# An antibody Fv against a DUF1491 domain-containing protein

The site on this alphaproteobacterial DUF1491 domain-containing protein posed a mixed chemical problem. Nonpolar side chains lay among acidic loops and exposed strand backbone, so a binder had to cover greasy surface while leaving the polar groups satisfied.

Target sequence: MQPRLKAGLWVRGQIAICQSNLITAMVAHKGNEDAGAVLLKLNRFEGGCFVYSRVTTFDGDLGWMLVAGGPDGDRETEFACDEYWRKQVGFDPDVWVLEIEDHKAQYELDAPIVDF

Starting Fv: VH: QVQLVQSGAEVKKPGSSVKVSCKASGGTSINYLISWVRQAPGQGLEYLGWILSINDKTKYNEKFKGRVTITADKSTSTAYMELSSLRSEDTAVYYCARFDAELRPGYTPREYWGQGTMVTVSS VL: DVVMTQSPLSLPVTLGQPASISCRSSQSLVDSNGNTKLYWFQQRPGQSPRRLIYKVSTLDSGVPDRFSGSGSGTDFTLKISRVEAEDVGVYYCMQSLDGTGTFGQGTKLEIK

All structures and effects on binding were computed, and none was measured. Numbering runs sequentially along each chain. Binder residues are marked heavy or light, and unmarked residues belong to the target. Each round was compared with the incumbent, the best design up to that point.

## 1. Heavy Ile54Leu

Heavy Ile54, in CDR-H2, rested against Met65 and Val67 on a target strand. Compared with the starting design, leucine produced tighter predicted binding and was carried forward. It kept Val67, and its backbone formed a hydrogen bond to Tyr84, while heavy Ile30 lost contact with Gln88. Moving the side-chain branch away from the backbone probably let the loop settle better.

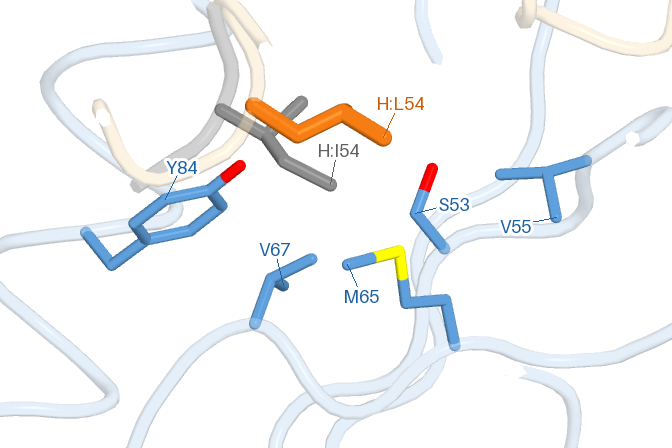
Heavy Ile54Leu near Met65, Val67 and Tyr84, with the old side chain gray, the new one orange and target residues blue. Dashes in these pictures mark polar contacts in a single prediction; a bond that most other predictions lack is treated as absent in the text.

## 2. Heavy Ile30Asn

Consider asparagine in place of heavy Ile30, a CDR-H1 residue that now lay against Phe91. It tended to leave predicted binding alone, and the incumbent stayed. Asparagine also met Phe91, suggesting that this contact did not require a hydrocarbon side chain.

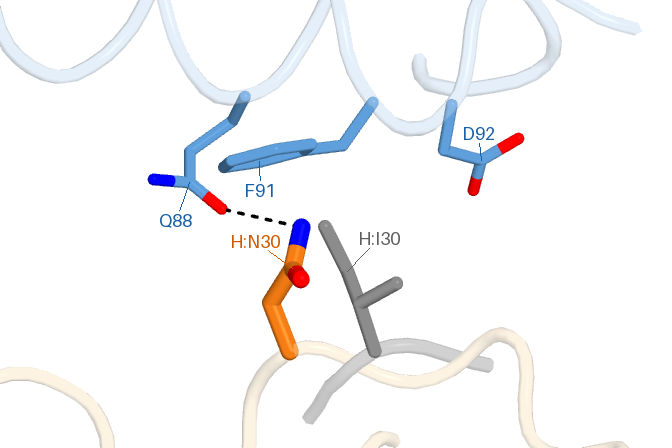
Heavy Ile30Asn beside Gln88, Phe91 and Asp92.

## 3. Heavy Pro105Ala

Heavy Pro105, in CDR-H3, touched Arg4, Leu5, Lys6 and Ala35. Set against the incumbent, the alanine variant was a weaker predicted binder and was dropped. Only the Lys6 contact survived, so a methyl group was probably too small to cover this patch.

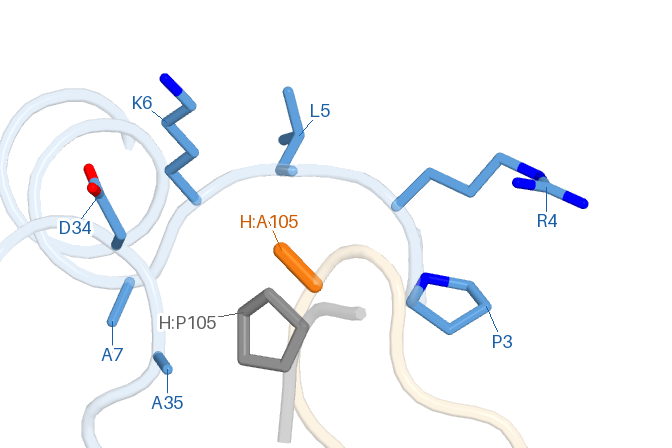
Heavy Pro105Ala among Arg4, Leu5, Lys6 and Ala35.

## 4. Heavy Asn31Glu + heavy Ala101Gly

Heavy Asn31, in CDR-H1, grazed Ser53 and Gln88. Heavy Ala101, in CDR-H3, touched Phe116 and shared a backbone hydrogen bond with Thr56. The pair led to a large loss of predicted affinity and was discarded. The variant could not be placed reliably on the target, so no contacts explained the loss. The added charge or a floppier loop could have contributed.

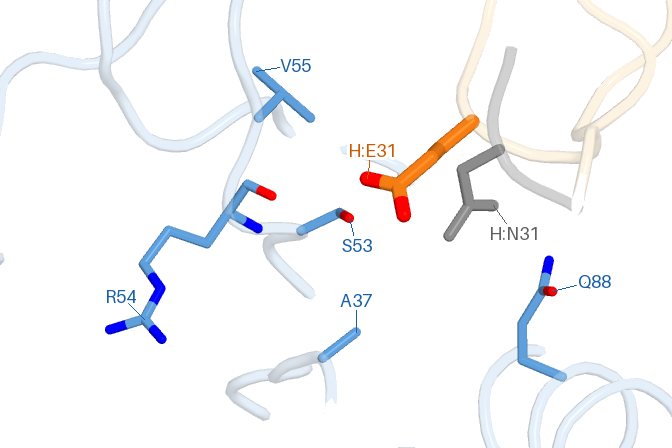
Heavy Asn31Glu, laid onto the earlier design's pose, near Ser53, Arg54 and Gln88.

## 5. Heavy Ile34Val + heavy Pro105Phe

Heavy Ile34, in CDR-H1, had no lasting target contact, whereas heavy Pro105 met Arg4, Leu5, Lys6 and Ala35. Together the substitutions produced tighter modelled binding than the incumbent, and both were kept. The valine stayed clear of the target, while the phenylalanine reached Leu5, Lys6, Ala7, Trp10, Val38 and Arg54. Broader packing was a plausible cause, but neither substitution was tested alone.

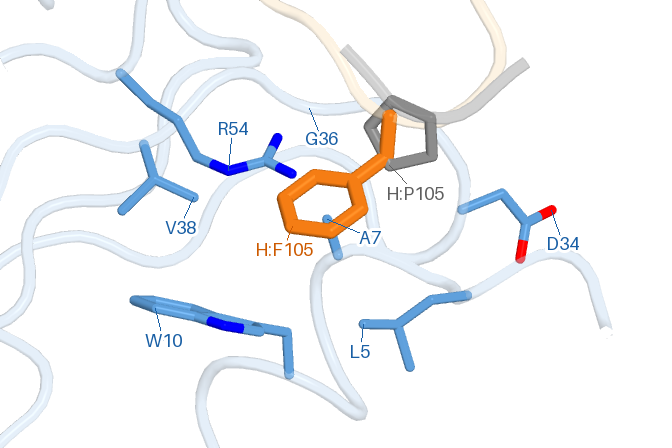
Heavy Pro105Phe among Leu5, Ala7, Trp10, Val38 and Arg54.

## 6. Heavy Leu52Gln

Consider glutamine for heavy Leu52, which sat in CDR-H2 against Met65 and Phe116. It worsened predicted binding greatly and was rejected. Glutamine touched the same pair, but heavy Leu54 lost its bond to Tyr84, and heavy Lys74, in the framework, left Gln88 and Phe91. An amide was probably costly to bury against two nonpolar partners.

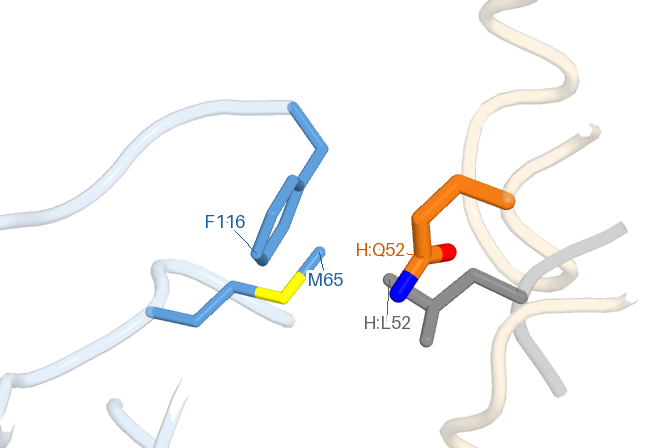
Heavy Leu52Gln beside Met65 and Phe116.

## 7. Heavy Leu52Arg + light Tyr54Asn

Heavy Leu52 contacted Met65 and Phe116, and light Tyr54, in the framework, leaned on Asp59. Set against the incumbent, this variant was a far weaker predicted binder and was dropped. Arginine retained both neighbours, asparagine only brushed Asp59 and Gly60, and the Tyr84, Gln88 and Phe91 contacts again vanished. Charge on a nonpolar patch was a likely cost, although the light-chain substitution may have shared the blame.

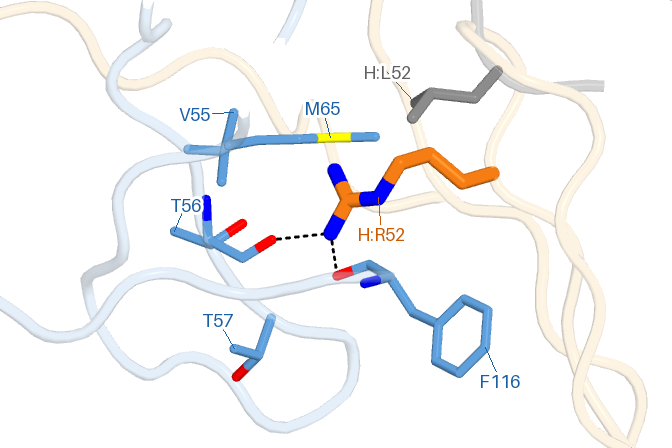
Heavy Leu52Arg near Val55, Met65 and Phe116.

## 8. Heavy Leu54Ile

Heavy Leu54 touched Val67 and bonded through its backbone to Tyr84. Returning to isoleucine brought a large loss of predicted affinity, so leucine stayed. Isoleucine touched both residues but lacked the hydrogen bond, and heavy Lys74 lost Gln88 and Phe91. As in the first round, shape appeared to matter even between isomers.

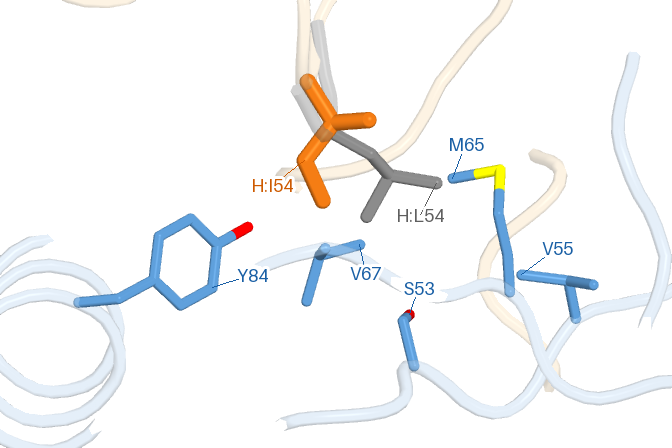
Heavy Leu54Ile near Met65, Val67 and Tyr84.

## 9. Heavy Asp100Pro

Heavy Asp100, in CDR-H3, made only glancing contact with Thr56. Proline produced tighter predicted binding than the incumbent and was carried forward. It hardly touched Thr56 either, but heavy Leu103 gained that residue and heavy Phe105 formed a backbone hydrogen bond with Gly36, while heavy Phe99 lost Thr56 and Thr57. Proline may have stiffened the loop favorably, or removing a negative charge may have suited this acidic site.

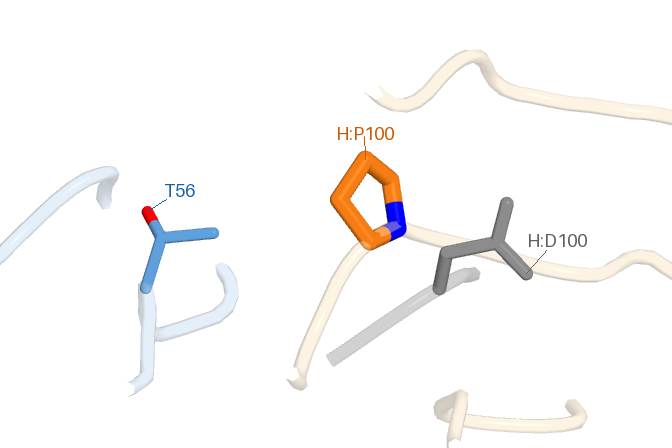
Heavy Asp100Pro beside Thr56.

## 10. Heavy Phe99Leu

Consider leucine for heavy Phe99, the CDR-H3 ring lying against Phe58. It tended to worsen computed binding and was not kept. Leucine still reached Phe58, but the two contacts gained in the previous round disappeared. The larger, flat ring may have both fitted Phe58 better and braced the loop.

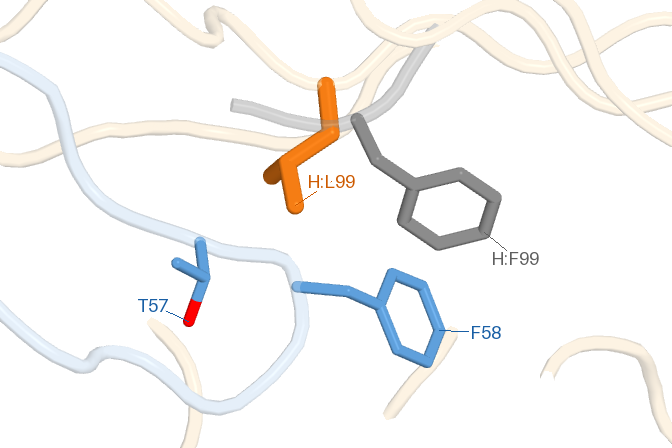
Heavy Phe99Leu beside Thr57 and Phe58.

## 11. Heavy Leu54Lys

Heavy Leu54 now covered Met65 and Val67 while bonding to Tyr84. The lysine variant was a far weaker predicted binder than the incumbent and was discarded. Lysine traded those contacts for packing and a hydrogen bond at Ser53, and heavy Ala101 lost its backbone bond to Thr56. The polar contact apparently could not repay the lost hydrophobic fit.

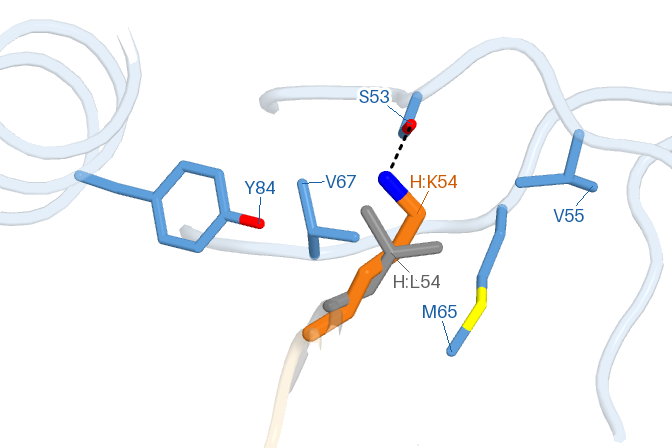
Heavy Leu54Lys near Ser53, Met65, Val67 and Tyr84.

## 12. Heavy Lys57Tyr + heavy Leu103Pro

Heavy Lys57, in CDR-H2, formed a salt bridge with Asp115 and bonded to the Phe116 backbone. Heavy Leu103, in CDR-H3, paired with the Arg54 backbone and lay along Arg54, Val55, Thr56 and Leu62. The variant showed a large loss of predicted affinity and was rejected. Tyrosine held no stable contact, and proline, which has no amide hydrogen to donate, kept only Thr56. Either substitution could have been responsible.

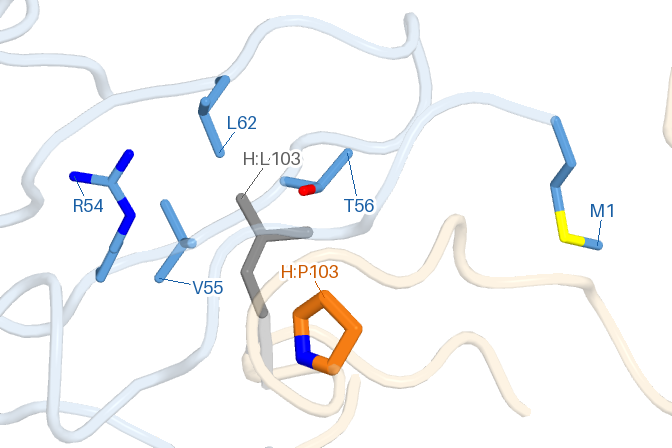
Heavy Leu103Pro beside Arg54, Val55, Thr56 and Leu62.

## 13. Heavy Phe105Val

Heavy Phe105 contacted Leu5, Lys6, Ala7, Trp10, Ala35, Val38 and Arg54, and bonded to the Gly36 backbone. Valine produced predicted binding about equivalent to that of the incumbent, which was retained. It touched just Arg4, Leu5 and Lys6, so the contacts did not explain the tie. The ring's longer reach was apparently dispensable in this background.

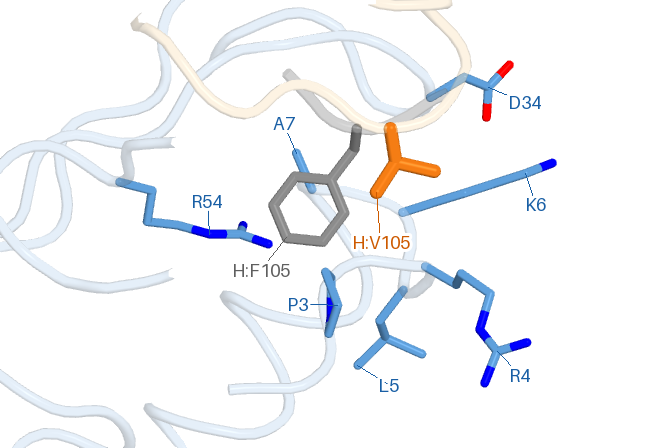
Heavy Phe105Val among Arg4, Leu5, Lys6 and Ala7.

## 14. Heavy Leu103Asp + heavy Phe105Lys

Consider charges replacing heavy Leu103, on the Arg54 strand, and heavy Phe105, beside Leu5 and Trp10. The pair tended to worsen predicted binding and was dropped. Aspartate kept the backbone bond and formed salt bridges with Arg4 and Arg54, while lysine paired with Asp34 but gave up most of the ring's contacts. The ion pairs probably failed to offset the cost of stripping water from the charges, though the two effects were not separated.

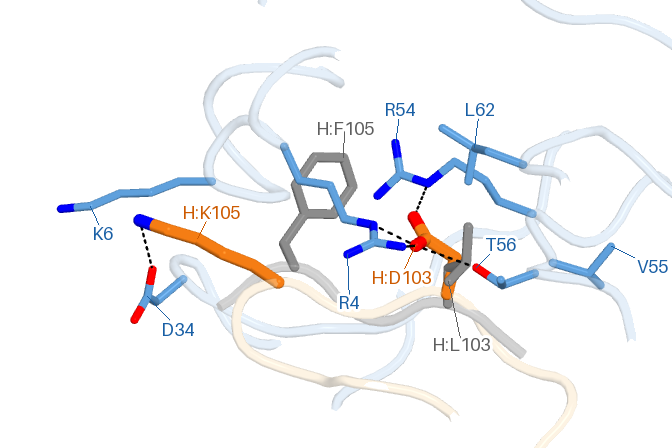
Heavy Leu103Asp + heavy Phe105Lys near Arg4, Lys6, Asp34 and Arg54.

## 15. Heavy Leu103Tyr

Heavy Leu103 lay along Arg54, Val55, Thr56 and Leu62. Tyrosine gave approximate parity in predicted affinity, and the incumbent stood. It preserved the Arg54 backbone bond and all those neighbours except Thr56, suggesting that this surface had room for a ring.

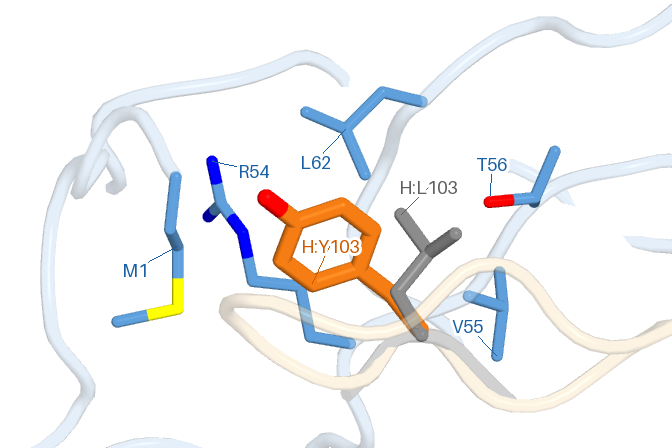
Heavy Leu103Tyr beside Arg54, Val55 and Leu62.

## The final design

The best design came from round 9 and carried heavy Ile34Val + heavy Ile54Leu + heavy Asp100Pro + heavy Pro105Phe. It was predicted to bind far better than the start, with a confidently modelled interface.

Final Fv: VH: QVQLVQSGAEVKKPGSSVKVSCKASGGTSINYLVSWVRQAPGQGLEYLGWILSLNDKTKYNEKFKGRVTITADKSTSTAYMELSSLRSEDTAVYYCARFPAELRFGYTPREYWGQGTMVTVSS VL: DVVMTQSPLSLPVTLGQPASISCRSSQSLVDSNGNTKLYWFQQRPGQSPRRLIYKVSTLDSGVPDRFSGSGSGTDFTLKISRVEAEDVGVYYCMQSLDGTGTFGQGTKLEIK

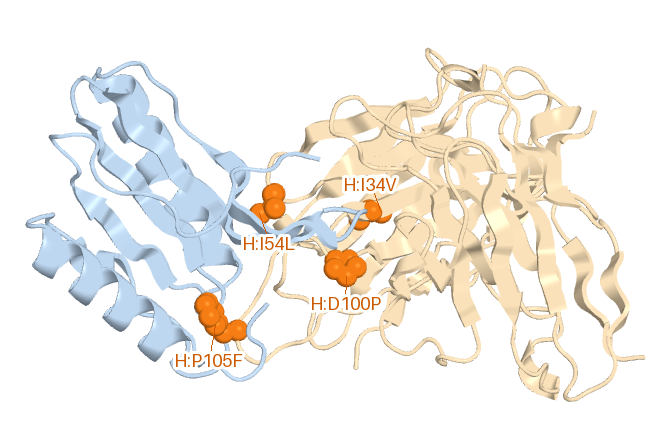
The final complex, with the target pale blue, the binder pale orange and side chains that differ from the start as orange spheres.

## What this target wanted from a binder

The predictions favored leucine at heavy 52 and heavy 54, over the patch formed by Met65, Val67 and Phe116. Polar or charged replacements there fared badly, as did isoleucine at heavy 54.

In CDR-H3 they favored phenylalanine at heavy 99 against Phe58, proline at heavy 100, and backbone pairing from heavy 101 and heavy 103 to Thr56 and Arg54. Heavy 103 accepted leucine or tyrosine, and heavy 105 phenylalanine or valine, whereas alanine there seemed too small. Glycine at heavy 101, proline at heavy 103 and charges at heavy 103 and heavy 105 looked best avoided, although each appeared only in a double substitution.

Around this core, the favored model met acidic residues with basic ones: heavy Lys57 with Asp115, heavy Arg104 with Asp92, light Lys37 with Asp59 and light Lys55 with Asp61. None of these was tested singly. Overall, the predictions favored well-fitted nonpolar side chains and intact backbone hydrogen bonds over new charged contacts in their place.